The site on this heme-binding protein poses a problem of mixed chemistry. Its helices, strands and loops present glutamates and lysines right beside leucine, isoleucine, valine and tyrosine. A binder has to cover the greasy patches while leaving the charges next to them either paired or in water.

The target sequence: MPRTLNTLTLSDAKQMLQAGEAKAANLGIPYNIAVVDAGGALIAFTRQDGALAGSIDLAIGKAKTARLFDKTTEYLAELAQPGAPLFGIEQSNGGNVVIFGGGLPVKYDNQIIGAVGTSAGSVEQDIAVAVAAAEAISPNAKP

The starting binder, a nanobody of 113 residues: EVQLVESGGGVVQPGGSLRLSCVASRIIFKLIVMAWYRQTPGNQRDWLATITSKGSTDYADSVKGRFTVSRDNAKNTVYLQMNSLRPEDTALYYCRDYDFYYWGQGTLVTVSS

In silico complex, binder last:
């Protein structure tokens, strides 16, 4: 029997981008923000004026990484350190694994329905923007 | 399964302080981004604060300067120190994580004049 998957829609992704952009404005840093669907495919992306071009790929990569591994990229970063069990994980998936914070899976009704990735500031600022984006849709509505 | 248990809620007068705790079990707590939320009747849960695995914090504008999130990884616990409490802070307070997406049952804070 095939499995049914819920996924983020374009409307959801637009709300997430808007919320992330608002958080970035509060931080005073122009951001790259990416949203991927349940399959890890890019739905929407924004580069605010002046956002670092080198972080475009990082934002998209963080969103995809978070969805591929169903973990925050901060969680993976901690496990990917020298001596940790997943050291070397960034070599997997054709080298397209980003192992530092700013990627968050998005969950609804106990299913991962997509992910968001953000990049422009410090890792901690990237996480703050990603959290704001994730909170824009009702992923919290069903405990 | 992850379990999150909030505590420390109660009744306090305006201007008072409370410290909430959230104990997490069955996870590698030190790796997890944790957050605090609150909910008033008839409304969705509002994000209040986030603390990263390395202790970096972020706050909603409505609580910045009054609330402080902290963590004790040895005790698998995240805290919310709430100062200068106002009647509008009356709510059910929840913790949550962003890796496993569990919620606790909440702890009630009532600020009565």
């Amino acid at each position: 029997m095939p499995r049914t998957l819920n996924t983020l829609t374009l409307s959801d992704a637009k709300q997430m981008l808007q919320a992330g952009e608002a958080k970035a404005a509060n931080l005073g840093i122009p951001y790259n923000i990416a949203v991927v669907d349940a399959g890890g495919a890019l739905i929407a992306f924004t580069r605010q004026d002046g956002a670092l071009a080198g972080s475009i790929d990082l934002a998209i990569g963080k969103a995809k990484t978070a969805r591929l591994f169903d973990k925050t990229t901060e969680y993976l970063a901690e496990l990917a350190q020298p001596g940790a069990p997943l050291f070397g994980i960034e070599q997997s998936n054709g080298g397209n694994v980003v192992i530092f914070g700013g990627g968050l899976p998005v969950k609804y009704d106990n299913q991962i329905i997509g992910a968001v990735g953000t990049s422009a500031g410090s890792v901690e600022q990237d996480i703050a923007v990603a959290v704001a984006a994730a909170e824009a849709i009702s992923p919290n509505a069903k405990p | 399964e992850v379990q999150l248990v909030e505590s420390g809620g109660g009744v306090v007068q305006p201007g008072g302080s409370l410290r909430l705790s959230c104990v997490a079990s069955r996870i590698i707590f030190k790796l997890i981004v944790m957050a605090w939320y609150r909910q008033t009747p008839g409304n969705q849960r509002d994000w209040l604060a986030t603390i990263t695995s390395k202790g970096s914090t972020d706050y909603a504008d409505s609580v910045k300067g009054r609330f402080t999130v902290s963590r004790d990884n040895a005790k698998n616990t995240v805290y919310l120190q709430m100062n200068s409490l106002r009647p509008e802070d009356t709510a059910l307070y929840y913790c949550r994580d962003y890796d496993f997406y569990y919620w606790g049952q909440g702890t009630l804070v009532t600020v009565s004049s």

Every structure and every binding outcome here comes from computational prediction, and none is measured in the lab. Residues are numbered sequentially along each chain, with no antibody numbering scheme.

In the starting model, the nanobody's CDR1 loop lies against the target helix carrying E74, Y75 and E78. CDR2 reaches E74, E78 and a helical surface around I127, while CDR3 spans the target's K71 loop and the strand from L104 to K107. Each mutant is built on the current lead and compared with it, beginning with this design.

The first mutant is F100P, in CDR3, and all told it is predicted to bind more weakly. F100 rests against the target's K71 and makes a backbone hydrogen bond to K107. With proline, the model finds no reliable binding mode. Losing the aromatic ring may matter, as may proline's constrained backbone and missing amide hydrogen.

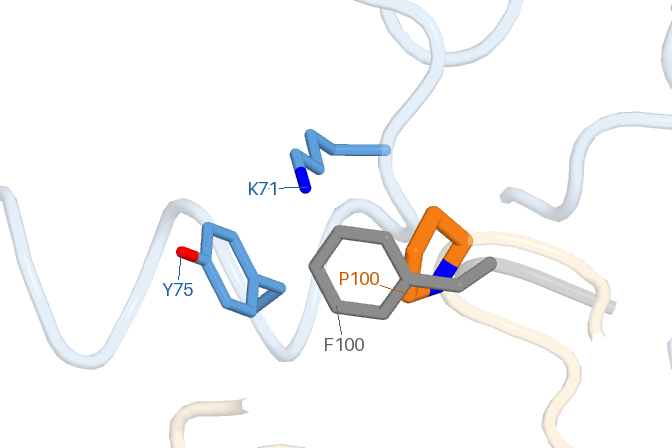
F100P beside target K71 and Y75, with the old side chain in gray, the new one in orange and target residues in blue. In every panel, a dashed line is a polar contact in that particular model; the description keeps to bonds found in a majority of the models.

With L31I, in CDR1, the binder's predicted hold on the target is stronger. Leucine touches the target's Y75, E78 and L79, and isoleucine keeps only Y75 and E78. Elsewhere, binder W47 picks up target E135 and binder Y101 reaches target I112. Branching closer to the backbone may seat the binder a little differently, though the local contacts alone don't explain the gain. This mutant becomes the current lead.

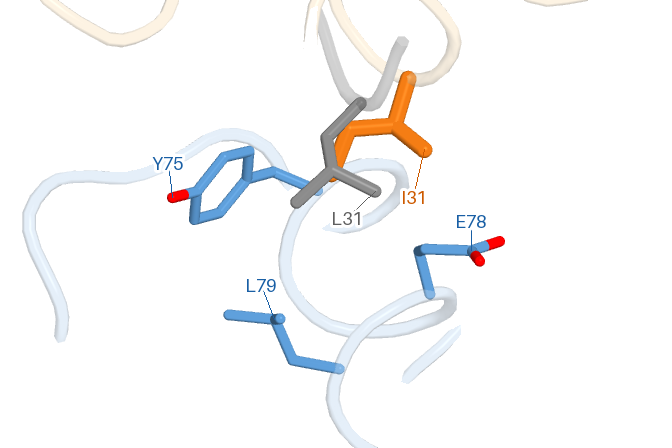
L31I with target Y75, E78 and L79.

Against that lead, I31W roughly ties on predicted affinity. Tryptophan covers the target's Y75 and E78 and restores the contact with L79. There is evidently room for a big ring, but touching L79 brings no clear reward, and I31 stays.

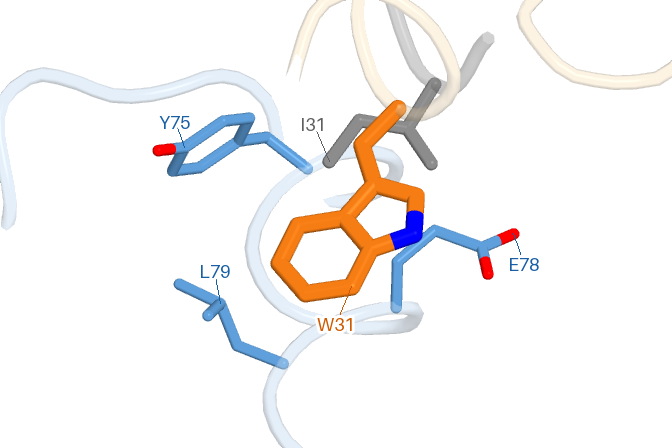
I31W with target Y75, E78 and L79.

For Y101Q, in CDR3, the prediction is a decline in affinity. Tyrosine lies across the target's P105, V106, K107 and I112 and hydrogen-bonds to the P105 backbone. Glutamine bonds to the backbone of both P105 and K107 but lets go of V106 and I112. Broad nonpolar coverage seems to be worth more here than added hydrogen bonding, so the tyrosine remains.

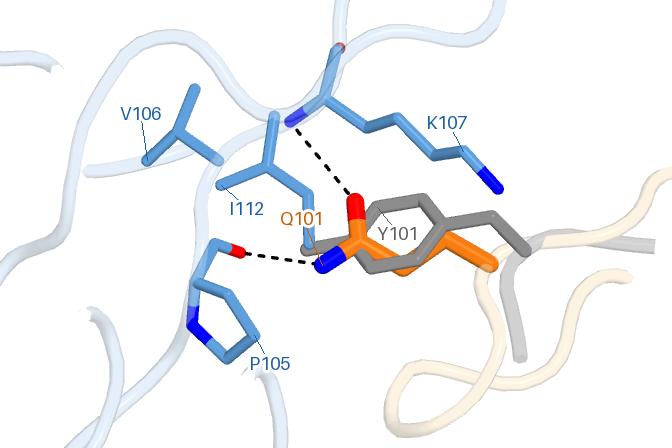
Y101Q with target P105, V106, K107 and I112.

Where S53T is made, in CDR2, computed affinity is essentially preserved. Both side chains sit against the target's E74 and offer it a hydroxyl for a hydrogen bond. The extra methyl finds no new partner, and the lead keeps serine.

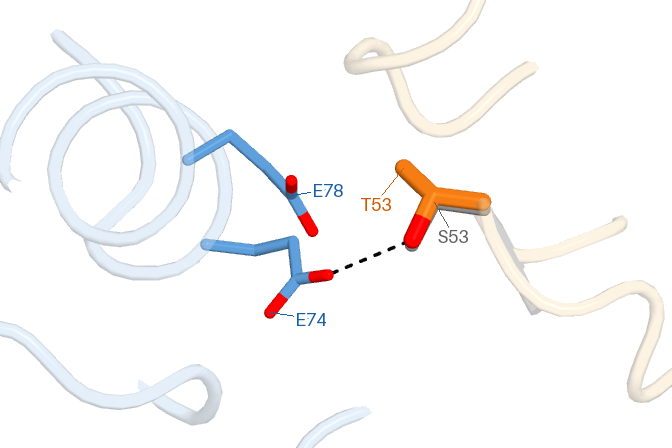
S53T near target E74 and E78.

Overall, F100R is predicted to bind far more weakly. In the current lead, F100 leans on the target's K71 and Y75, while the arginine mutant has no dependable docked structure. A positive charge beside K71 is a plausible culprit. Since proline also fares poorly, the ring itself probably contributes, and F100 is retained.

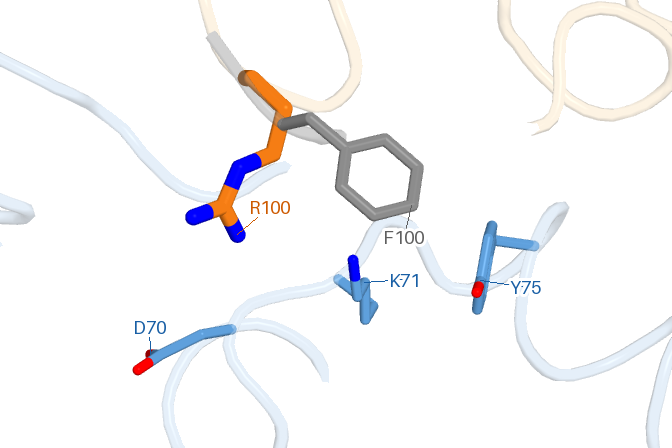
F100R near target D70, K71 and Y75.

With T50D, in CDR2, the modelled hold on the target is much weaker. Threonine only grazes the target's V131, yet aspartate leaves the complex without a convincing arrangement. The likely cost is stripping water from a carboxylate next to a hydrophobic residue. Even a marginal contact can restrict what a position accepts, and T50 stays.

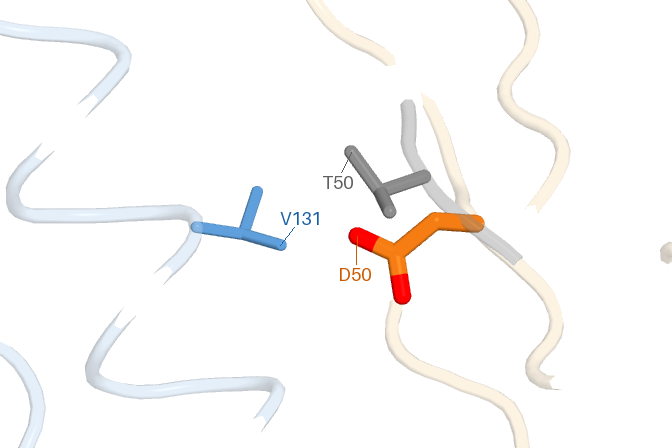
T50D beside target V131.

Compared with the lead, Y98I in CDR3 loses on predicted affinity. Tyrosine does double duty, with its ring against the target's L104 and V131 and its hydroxyl bonded to E135. Isoleucine gives no trustworthy pose, presumably because it has neither the reach nor the polar tip. The lead keeps Y98.

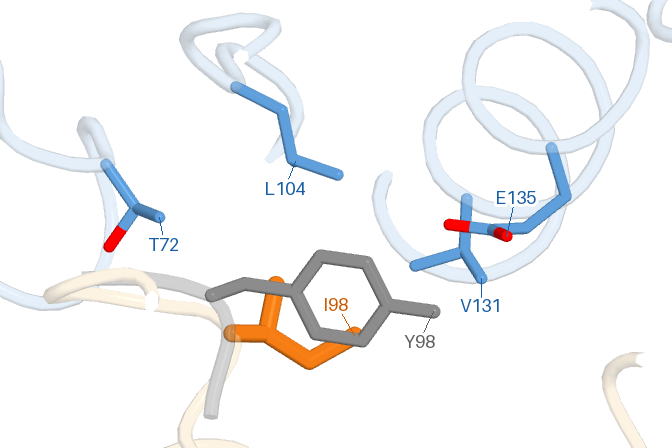
Y98I among target T72, L104, V131 and E135.

For V33L, in CDR1, the model reports a large improvement in affinity. Valine makes no consistent contact in the current lead, whereas the longer leucine reaches the target's L104 and I127. The loop's other contacts change too: binder K30 forms a salt bridge with E78, and I32 meets E74 and E78, while I31 loses Y75 and E78. Covering the hydrophobic patch is the likeliest source of the gain, and this mutant takes the lead.

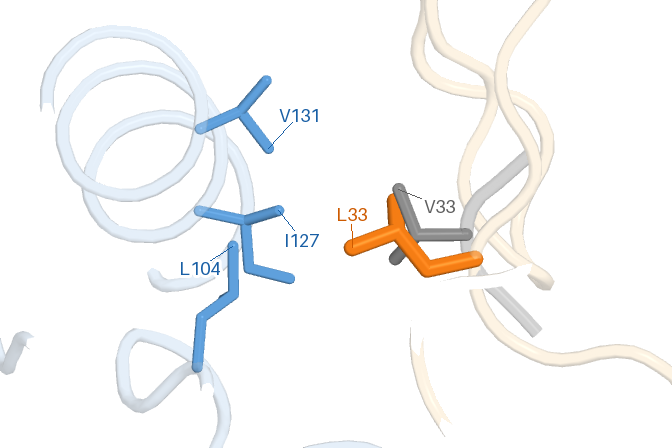
V33L with target L104, I127 and V131.

Where I28P+W101-free alternatives might come later is unknown, but where I28P+Y101W is made, predicted affinity climbs. In CDR1, I28 has no lasting contact, and proline settles against the target's Y75. In CDR3, tryptophan gives up tyrosine's hydrogen bond to the P105 backbone but extends coverage from P105 and K107 to V106 and I112. Binder I31 returns to its helix as the K30 salt bridge disappears. Either a stiffer loop or a wider ring could help, and their effects can't be separated. Both are carried forward.

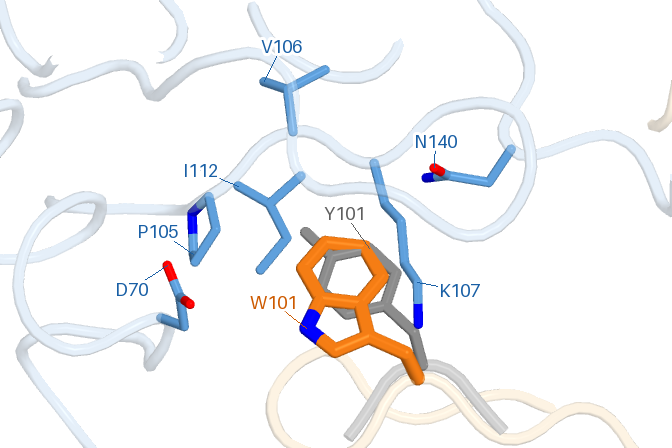
Y101W with target D70, P105, V106, K107, I112 and N140.

Taken together, L33F+T52V+D99Y is predicted to bind more strongly. F33 keeps the target's I127 and adds T72 and E74. V52, in CDR2, stays on I127 but loses threonine's hydrogen bond to E124. Y99, in CDR3, drops aspartate's hydrogen bonds to T72 while keeping K71 and Y75, including a backbone hydrogen bond to K71. Binder R96 also loses its salt bridge with E135, and framework residues Y37 and Q44 gain the target's P139 and K142. The set appears to trade polar bonds for nonpolar surface, though this mutant alone can't apportion the credit. It becomes the current lead.

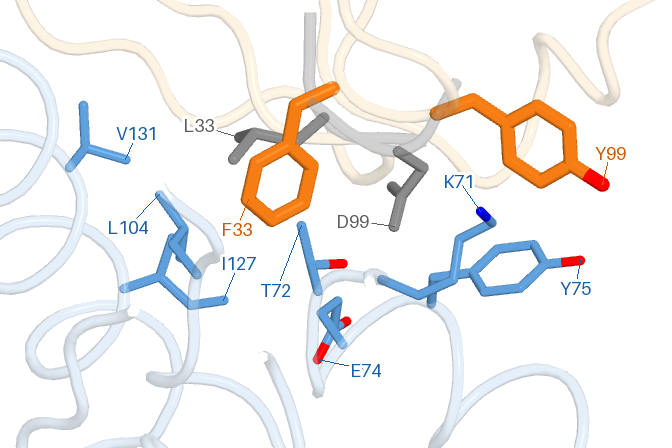
D99Y and L33F with target K71, T72, E74, Y75, L104, I127 and V131.

With Y99Q, the binder's computed grip is far weaker. Glutamine still touches the target's K71 and Y75, and it bonds to the backbone of D70 and T72. However, the backbone bond to K71 goes, and binder F33 loses T72. A flexible amide seems a poor substitute for tyrosine here, despite its new hydrogen bonds, so Y99 stays.

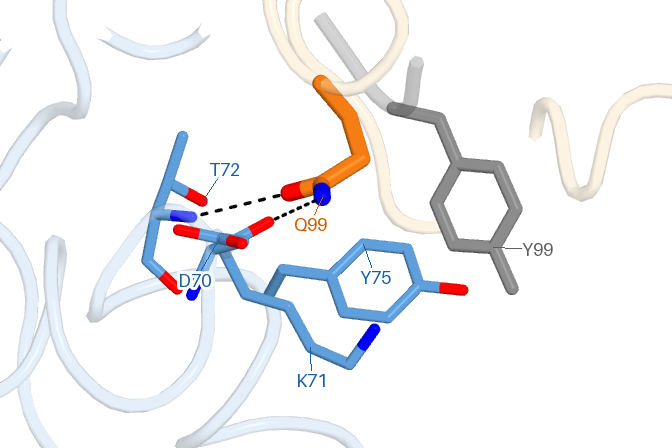
Y99Q with target D70, K71, T72 and Y75.

Set against the lead, F33T+V52T+Y99D falls behind on predicted affinity. T33 hydrogen-bonds to the target's E74 but abandons T72 and I127. T52 recovers its bond to E124, and D99 its bonds to T72. The binder shifts on the target, and its K54 loses a salt bridge with E74. Polar bonds again seem not to repay lost packing, although no single mutation can be blamed. None is adopted.

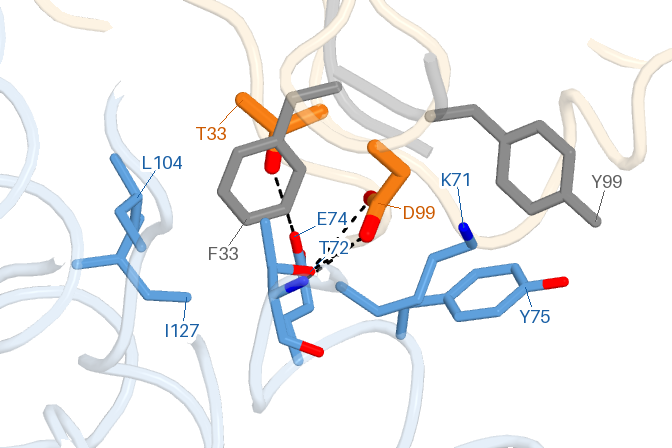
Y99D and F33T with target K71, T72, E74, Y75, L104 and I127.

For S56A+Y99D+W101Q, the forecast is a steep decline in affinity. Alanine removes CDR2's hydrogen bond from position 56 to the target's E124. D99 bonds to T72 again, and Q101 holds only K107, where tryptophan in this lead covers D70, P105 and K107. Binder R96 regains its salt bridge with E135, to no net benefit. Removing both CDR3 rings may be the problem, but the lost serine could contribute as well. The lead is unchanged.

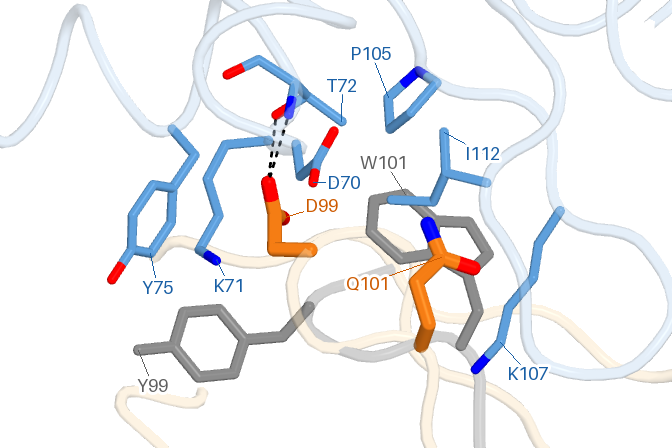
Y99D and W101Q with target D70, K71, T72, Y75, P105, K107 and I112.

Where S53D is made, predicted affinity drops sharply. Serine now only brushes the target's E74, but aspartate puts a negative charge close to both E74 and E78. The binder moves, and its I31 and I32 lose E78 and Y75 respectively. Repulsion is the natural reading, especially as neutral threonine is tolerated in the earlier lead. S53 remains.

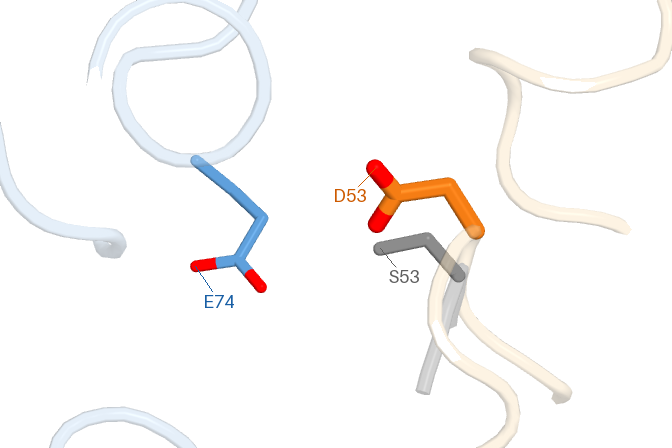
S53D beside target E74.

On balance, Y99F is predicted to bind far more weakly. Phenylalanine still lies against the target's K71 and Y75, but the backbone hydrogen bond to K71 is lost, as are binder Q44's contacts with S138 and K142. The tyrosine hydroxyl has no identified partner, so the contacts don't readily explain such a large effect. A ring alone is apparently insufficient, and tyrosine is kept.

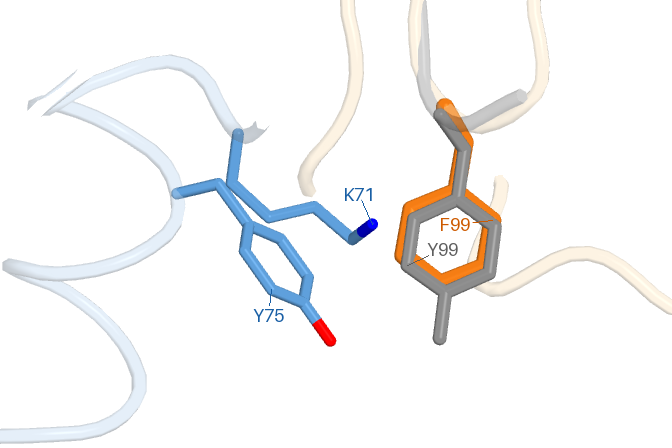
Y99F with target K71 and Y75.

With F33L, the expected hold on the target is weaker. Phenylalanine bridges the target's T72, E74 and I127, whereas leucine only skims E74, I127 and V131. Binder Q44 again loses S138 and K142. This reversal isolates one of the three mutations that arrived together, and suggests that F33 earns its place by filling more space. It stays in the lead.

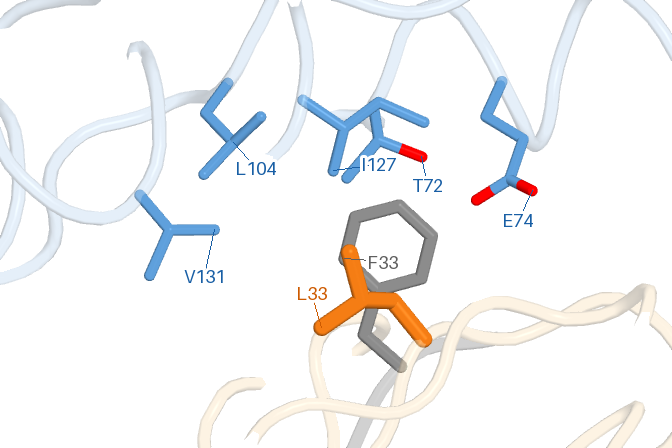
F33L with target T72, E74, L104, I127 and V131.

Against the current lead, K54Y+S56H+W101Y loses heavily on predicted affinity. The mutations remove the lysine that forms salt bridges with the target's E74 and E78, replace the serine bonded to E124, and shrink the ring lying on P105 and K107. No credible complex emerges. Tyrosine at 101 works in earlier leads, which casts suspicion on the CDR2 changes without proving either responsible. The lead stands.

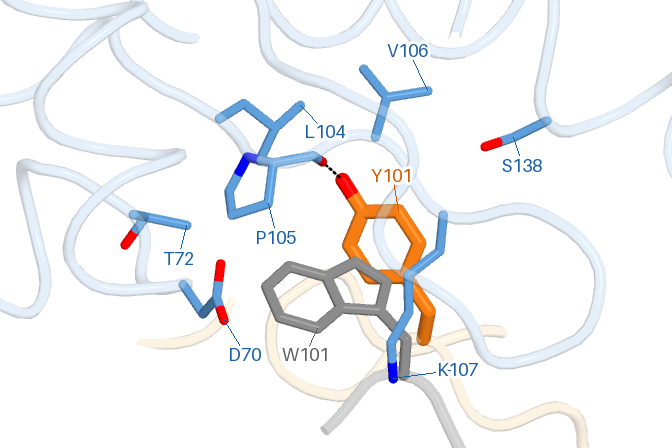
W101Y with target D70, T72, L104, P105, V106, K107 and S138.

The best design overall is therefore the one produced by L33F+T52V+D99Y. Relative to the start it carries I28P+L31I+V33F+T52V+D99Y+Y101W, and it is predicted to bind far more strongly, with a confidently modelled interface.

Its sequence: EVQLVESGGGVVQPGGSLRLSCVASRIPFKIIFMAWYRQTPGNQRDWLATIVSKGSTDYADSVKGRFTVSRDNAKNTVYLQMNSLRPEDTALYYCRDYYFWYWGQGTLVTVSS

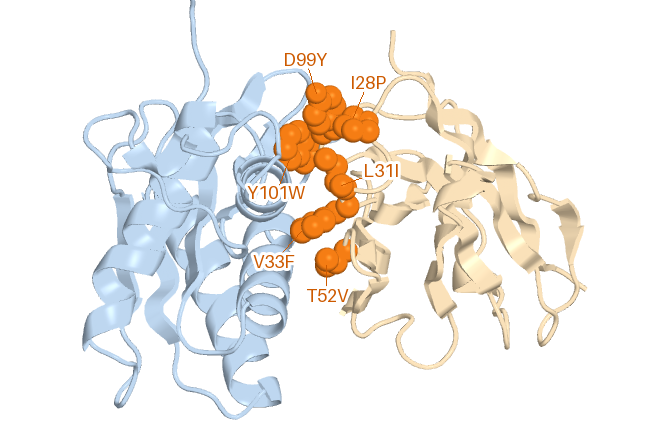
The final complex, with the target in pale blue, the binder in pale orange and the side chains that differ from the start as orange spheres.

For this target, the predictions favor large side chains on the nonpolar patches, with matched polar groups around them. On the binder, position 33 does best with phenylalanine reaching between the target's T72, E74 and I127. Position 31 accepts isoleucine or tryptophan against Y75 and E78. In CDR3, the models prefer tyrosine at 98 to span L104 and E135, tyrosine specifically at 99 against K71 and Y75, phenylalanine at 100, and a broad aromatic at 101 over P105 and K107.

Around that core, the favored design pairs binder K54 with target E74 and E78, D58 with K23, and S56 with E124, while framework residues Y37 and Q44 hold the stretch from E135 to K142. These contacts, like P28 and V52, are not tested individually. The predictions argue against a negative charge at 50 beside V131 or at 53 beside the glutamates, against proline or arginine at 100, and against exchanging CDR3's aromatic rings for side chains that offer extra hydrogen bonds but cover less of the target.